The starting design is an 86-residue minibinder whose two helices lie along a helical stretch of murein lipoprotein from Gammaproteobacteria. All structures and binding effects described here are computed predictions, not measurements.

Target sequence: METNRKKEVLMMKKSVIALSMLSLLAAGCTSISKADFDALRSDVAAAKQAAQQANMNAQDAKAMSMRTDEKLNRMFRKAQMK

Starting binder: SPPPLKEILKIITKQVFIIVDIITYISDKIIKINKEIEEIAEKLEESGGKDEELKEELKELKEELEELIKMNKKDMKELKELVALL

The binder's first helix makes most of the contacts. At one end, its Lys6 forms a salt bridge with target Asp36. Its Val16, Phe17, Val20 and Ile23 then cover a run of target alanines from Ala46 to Ala54. Farther along, binder Asn34 and Glu38 meet a polar patch at target Ser65 and Thr68. The second helix adds nonpolar packing and a salt bridge to target Asp69.

## Asn34Tyr and Ala41Ile

Binder Asn34 rests against target Met64 and hydrogen-bonds to Ser65 and Thr68, while binder Ala41 touches target Met75 and Phe76. What do Asn34Tyr and Ala41Ile together mean for binding?

Predicted binding falls sharply. No reliable pose emerges, so the new contacts are unknown. Lost hydrogen bonds or crowding by either larger side chain could be responsible. The start remains the working design.

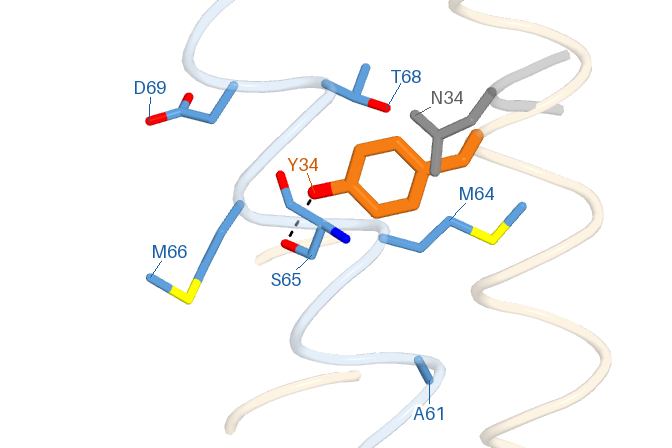
Asn34Tyr near target Met64, Ser65 and Thr68, with the old side chain gray, the new one orange and target residues blue. Each close-up shows one of several predicted models, with close polar atoms joined by dashes; a bond that most other predictions lack is treated as absent in the text.

## Leu85Ile and Leu86Ser

Binder Leu85 has no steady partner on the target, whereas Leu86 lies against target Val44 and Lys48. Is Leu85Ile with Leu86Ser an upgrade over the working design?

No, it is a predicted downgrade. Ile85 stays free, Ser86 only grazes target Lys48, and the pose shifts, adding contacts near the target's N-terminus. Losing leucine's nonpolar packing is a plausible cause, though the mutations are not separated.

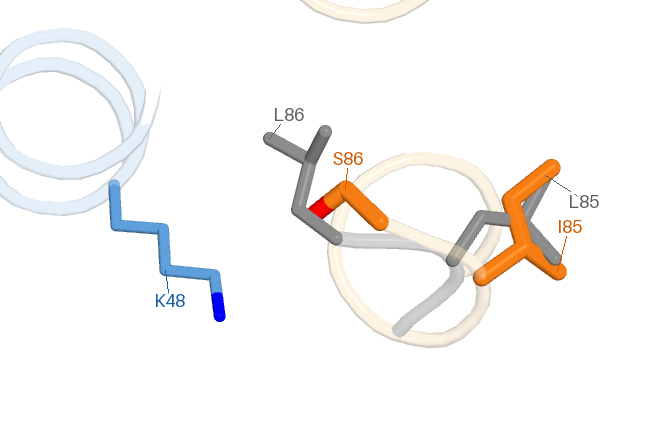
Leu86Ser and Leu85Ile with target Lys48, the old binder overlaid on the new pose.

## Lys62Arg and Leu86Pro

Binder Lys62 pairs with target Asp69, and binder Leu86 covers target Val44 and Lys48. Would Lys62Arg with Leu86Pro strengthen the grip?

No, the modelled grip weakens. In a shifted pose, Arg62 keeps the salt bridge and reaches target Leu72, but Pro86 makes no lasting contact. Suspicion again falls on the missing leucine, without proof.

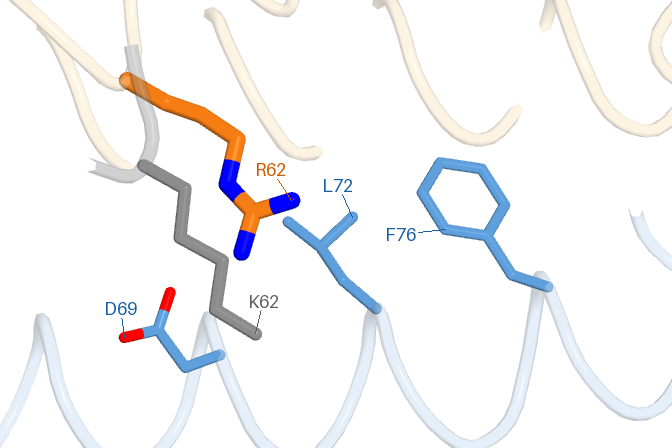
Lys62Arg beside target Asp69, Leu72 and Phe76.

## Ile8Val

Binder Ile8 has no regular contact with the target. Is the Ile8Val variant worse at binding than the working design?

No, it is predicted to be equivalent. Val8 brushes target Leu24. The salt bridge from binder Lys62 to target Asp69 disappears, suggesting that this pair is not essential.

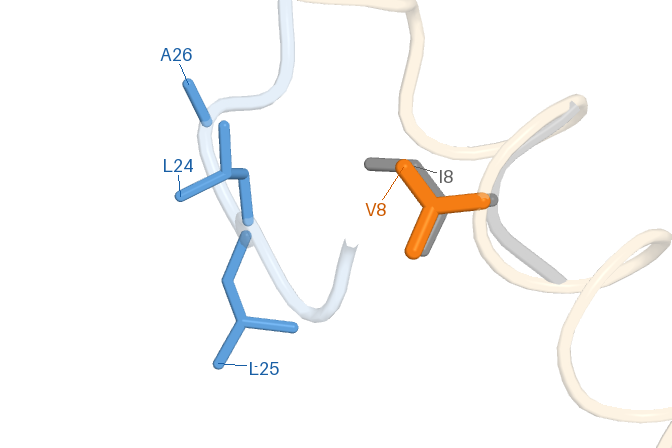
Ile8Val near target Leu24, Leu25 and Ala26.

## Gln15Ala and Ala84Asp

Neither Gln15 nor Ala84 of the binder steadily touches the target. Does Gln15Ala with Ala84Asp make a stronger or weaker binder?

Weaker, by prediction. Ala15 meets target Val16, while Asp84 finds no partner. The pose moves: binder Thr13 changes partners, and binder Val16 and Phe17 lose target Ala47 and Ala46, respectively. Poorer seating on the alanines may explain the decline, but neither mutation can be singled out.

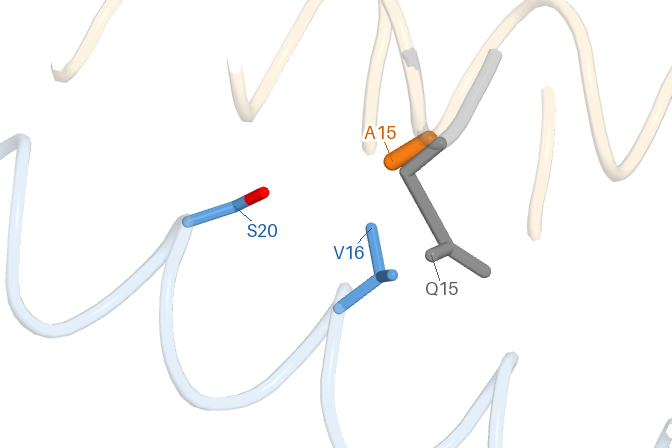
Gln15Ala near target Val16 and Ser20.

## Gln15His

Binder Gln15 lies outside the steady interface. Would Gln15His hurt how the binder sticks?

No, no real effect is expected. Histidine also stays unengaged, which probably makes the exchange harmless.

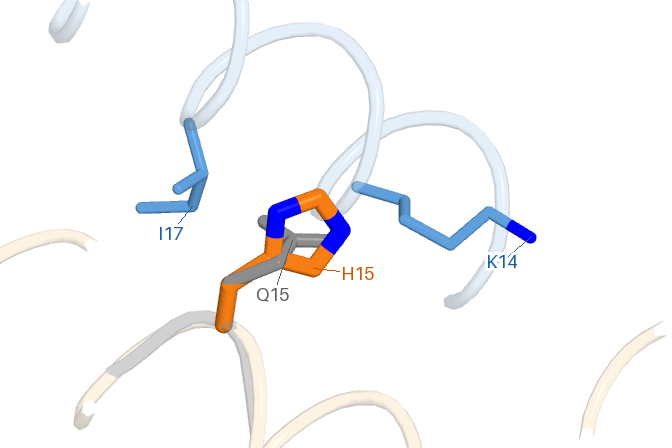
Gln15His with target Lys14 and Ile17.

## Lys35Thr

Binder Lys35 leans on target Met64. What is the consequence of Lys35Thr?

Computed binding is essentially unaltered. The shorter threonine hardly reaches Met64, and binder Leu44 loses target Phe76, so both contacts appear dispensable.

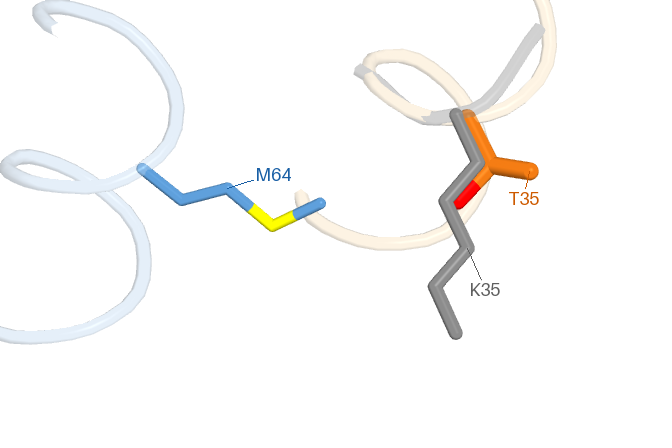
Lys35Thr beside target Met64.

## Lys10Ser and Leu85Ala

Binder Lys10 skims target Leu40, and binder Leu85 has no lasting contact. Is Lys10Ser with Leu85Ala an upgrade?

No, the prediction is a sideways move. Ser10 still skims Leu40, and Ala85 remains free. This tolerance at position 85 supports the idea that Leu86Ser drove the earlier loss.

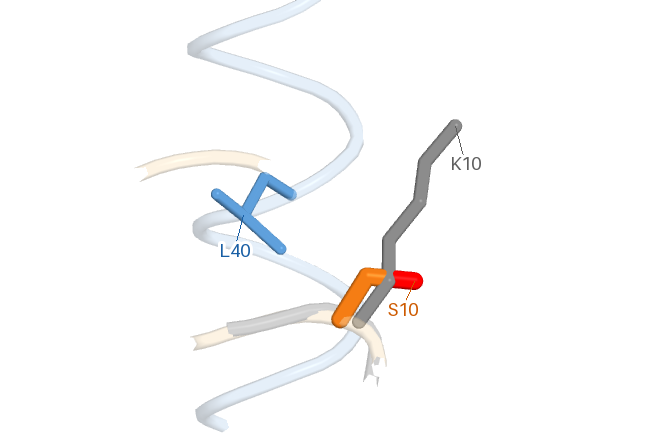
Lys10Ser beside target Leu40.

## Glu38Asn and Ile69Asn

Binder Glu38 hydrogen-bonds to target Thr68, while binder Ile69 only just reaches target Ser65. Would Glu38Asn with Ile69Asn tighten the binder's hold?

Yes, predicted binding strengthens greatly. Asn38 hydrogen-bonds to target Thr68 and Lys71, and Asn69 to target Ser65, although binder Ile31, Lys35 and Leu44 give up some packing. An asparagine amide can both donate and accept hydrogen bonds, which likely suits this hydroxyl-bearing patch. The credit cannot be divided, and both mutations enter the working design.

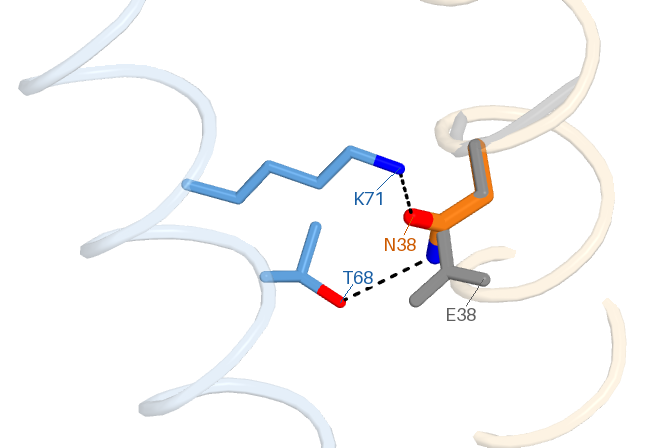
Glu38Asn beside target Thr68 and Lys71.

## Thr24Asn

Binder Thr24 makes no consistent target contact. Is the Thr24Asn variant worse than the new working design?

No, it is predicted to bind better. The pose adjusts, and Asn24 sits against target Ala54 and hydrogen-bonds to target Asn57. Its longer reach probably lets it find a polar partner that threonine misses. The mutation is carried forward.

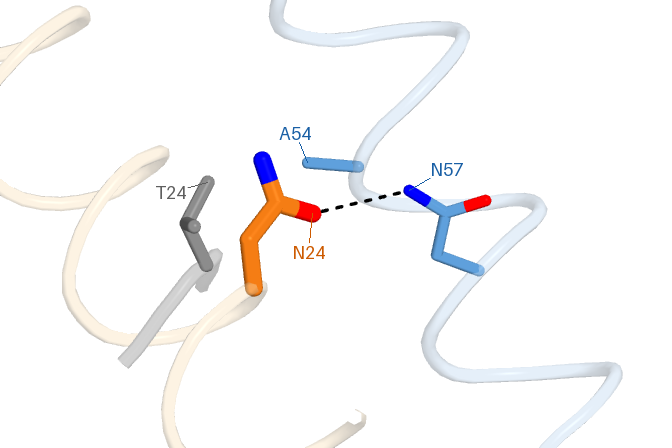
Thr24Asn beside target Ala54 and Asn57.

## Pro4Ser

Pro4, in the binder's opening loop, has no settled target partner. Is the Pro4Ser variant a stronger or weaker binder?

Neither, it is computed to be about on par. Ser4 touches target Thr30 in a shifted pose, but this peripheral contact seems to add little, and the mutation is not kept.

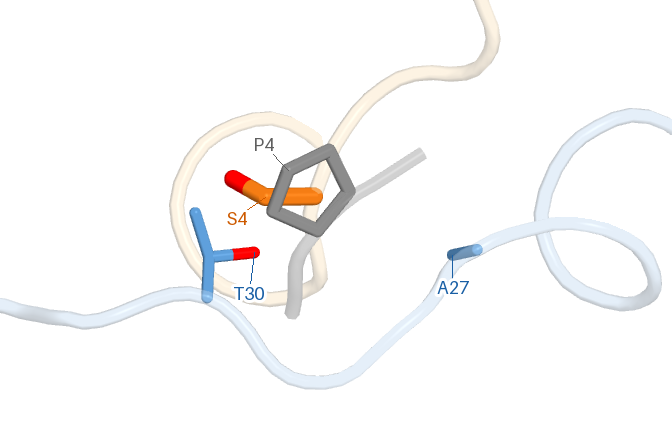
Pro4Ser near target Ala27 and Thr30.

## Ile22Thr and Asn34Tyr

Binder Ile22 lacks a steady contact, while Asn34 touches target Met64 and hydrogen-bonds to Ser65 and Thr68. Would Ile22Thr with Asn34Tyr hurt binding?

Yes, it is predicted to hurt badly. Tyr34 keeps Met64 but neither hydrogen bond, and Thr22 grazes target Met12 and Lys13 as the pose shifts. Both variants containing Tyr34 fare very poorly, which points toward that position, though each carries another mutation.

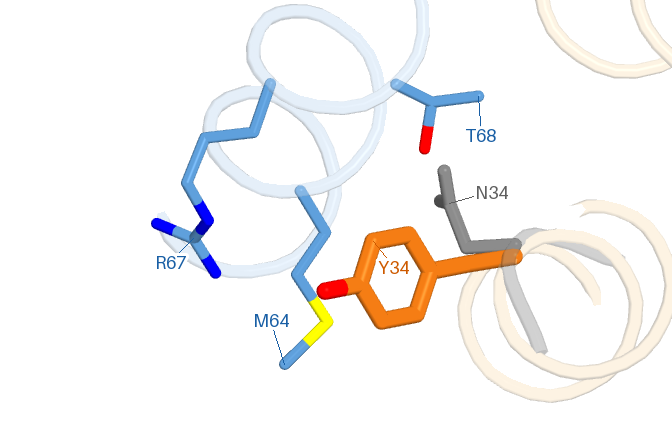
Asn34Tyr near target Met64, Arg67 and Thr68.

## Asn34Leu and Glu78Thr

Binder Asn34 bonds to target Ser65 and Thr68, whereas binder Glu78 is off the interface. How does binding respond to Asn34Leu with Glu78Thr?

Predicted binding is reduced. Leu34 fits against target Met64, Ser65 and Thr68 without hydrogen bonds, and Thr78 stays free. The pose shifts, separating binder Ile37 from target Thr68. Leucine is close to asparagine in shape, so it may preserve the packing while lacking the polar chemistry.

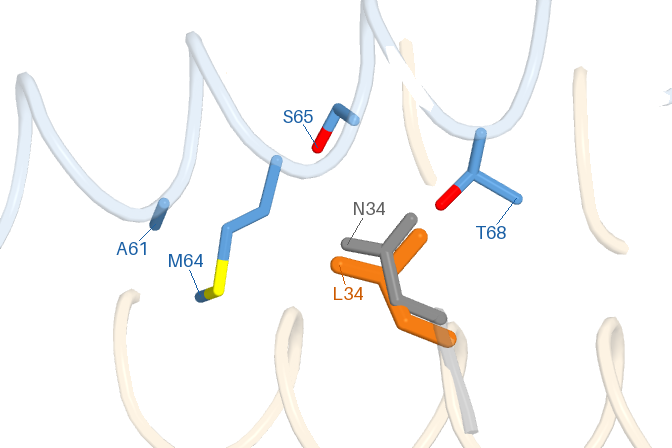
Asn34Leu among target Ala61, Met64, Ser65 and Thr68.

## Asp75Glu

Asp75, on the binder's second helix, has no stable target contact. Is Asp75Glu an upgrade?

No, it is modelled as a step sideways. Glu75 forms a salt bridge with target Lys14 in an altered pose. Such pairs often gain little when water competes for the charges, which may apply here.

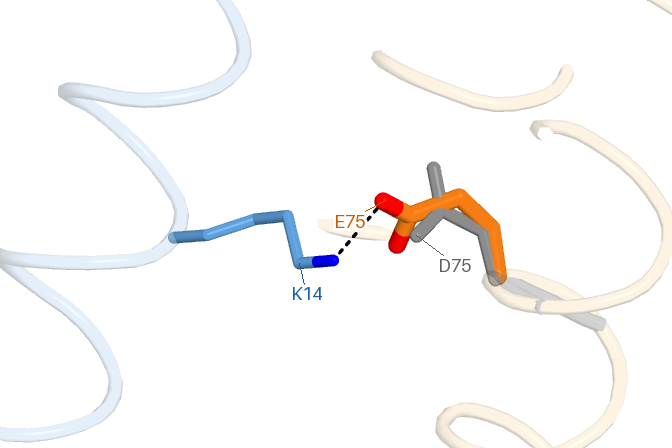
Asp75Glu beside target Lys14.

## Asn34Lys

In the working design, Asn34 engages the hydroxyls of target Ser65 and Thr68. Would Asn34Lys strengthen the grip?

No, the predicted grip is far weaker. Lys34 lies against target Met64 and Thr68 but forms neither hydrogen bond. The pose moves, and binder Asn38 loses its bond to target Lys71. A long, charged side chain apparently cannot stand in for the compact amide.

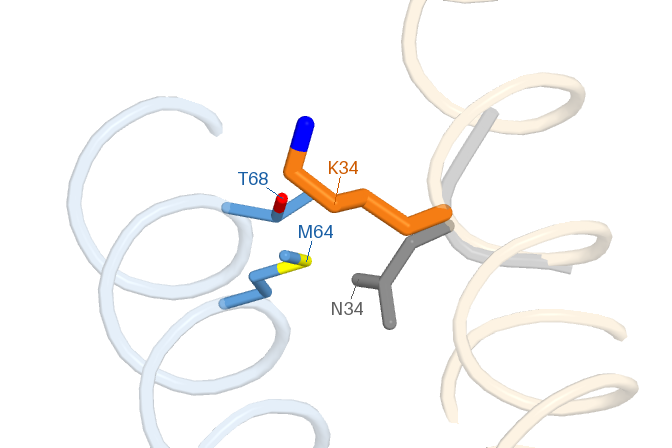
Asn34Lys beside target Met64 and Thr68.

## Glu45Asp

Binder Glu45 rests on target Met75, toward the far end of the interface. Does the Glu45Asp variant bind worse than the working design?

No, the two are equivalent in the prediction. Asp45 touches target Met75 and Phe76. The shifted binder gains contacts around target Gly28 to Thr30, while its Ala41 loses target Met75. These changes may offset one another or simply matter little.

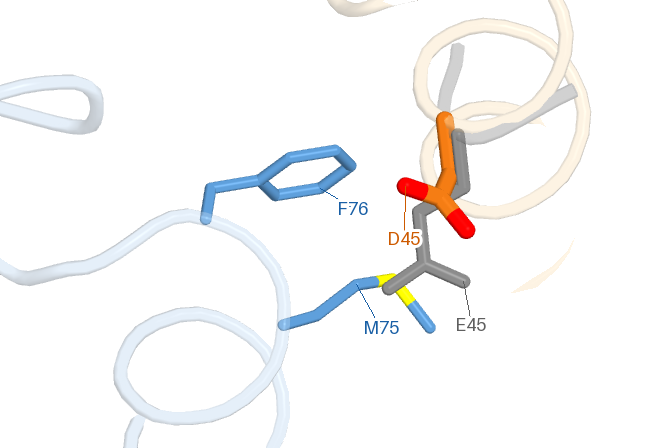
Glu45Asp beside target Met75 and Phe76.

## Asn34Ala

Binder Asn34 combines packing against target Met64 with hydrogen bonds to Ser65 and Thr68. Is the Asn34Ala variant stronger or weaker?

Much weaker, as computed. Ala34 retains only Met64, the pose shifts, and binder Asn38 again loses target Lys71. Alanine is too small to crowd the site, so the missing hydrogen bonds are the likeliest common thread at this position.

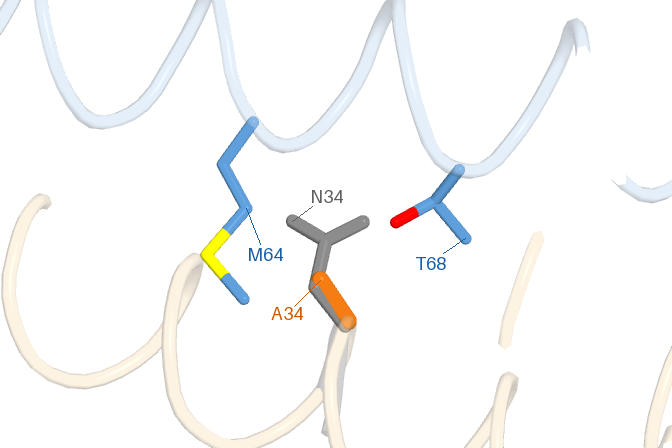
Asn34Ala beside target Met64 and Thr68.

## Phe17Pro and Asn34Lys

Binder Phe17 covers target Ala46, Ala47 and Ala50, and binder Asn34 bonds to the polar patch. Would Phe17Pro with Asn34Lys hurt how the binder sticks?

Yes, a severe loss is predicted, and no dependable pose remains. Asn34Lys is already very costly alone. Proline may also distort the helix and uncover the alanines, but its share is unknown.

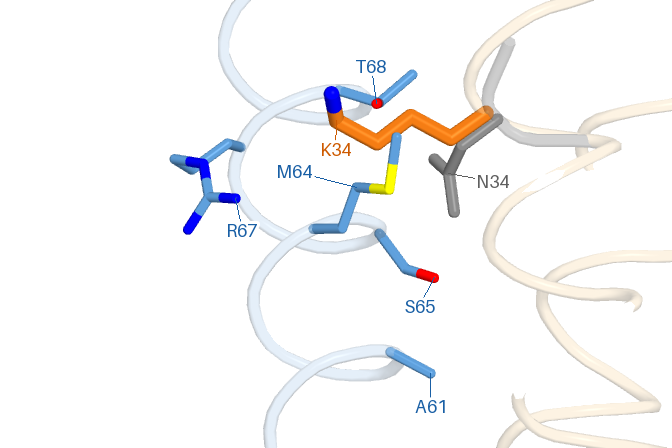
Asn34Lys near target Met64, Ser65 and Thr68, with the variant laid onto the earlier design's pose.

## Leu82Tyr and Val83Glu

Binder Leu82 has no steady partner, and Val83 lightly touches target Lys48 and Ala51. What do Leu82Tyr and Val83Glu do to binding?

They reduce it, according to the prediction. Tyr82 stays unengaged, and Glu83 brushes target Lys48, Ala51 and Gln52 without a salt bridge. Binder Leu86 gains packing with target Lys48, while binder Asn24 loses target Ala54. These small changes do not clearly explain the result.

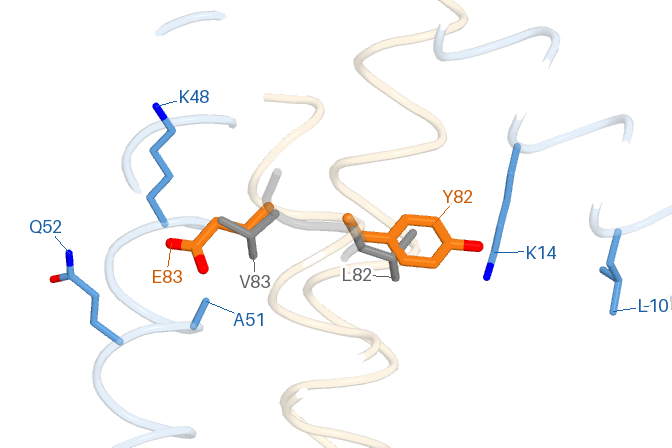
Val83Glu and Leu82Tyr with target residues including Lys48, Ala51 and Gln52.

## The design and its target

The best design overall carries Thr24Asn, Glu38Asn and Ile69Asn, and is predicted to bind far better than the start, with a confidently modelled interface.

Final binder: SPPPLKEILKIITKQVFIIVDIINYISDKIIKINKEINEIAEKLEESGGKDEELKEELKELKEELEELNKMNKKDMKELKELVALL

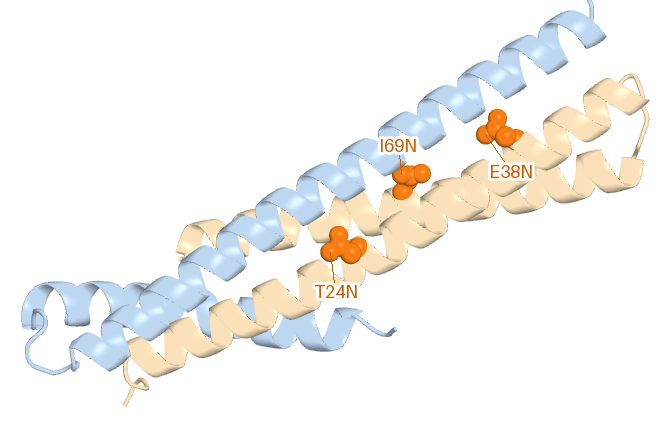
The final complex, with the target pale blue, the binder pale orange and side chains that differ from the start as orange spheres.

The predictions favor a binder that meets the target helix's polar groups with compact, neutral amides. Binder Asn34, bonded to target Ser65 and Thr68, has the strongest support, since every variant replacing it does worse. Binder Asn24 helps on its own, probably through target Asn57. Binder Asn38 and Asn69, tested only together, reach target Lys71 and Ser65 in the final model.

Along the target's alanines, the models place nonpolar side chains: binder Val16, Phe17, Val20, Ile23, Ile30, Met76 and Leu79, though none is tested alone. Paired mutations also suggest keeping binder Leu86 against target Val44. Binder positions 4, 8, 35, 45 and 75 tolerate the substitutions tried, but new contacts there bring no predicted gain.

The predictions argue against bulky, charged or nonpolar replacements for Asn34 and, less certainly, against serine or proline at binder position 86, proline within the first helix, and changes that unseat that helix from the target's alanines.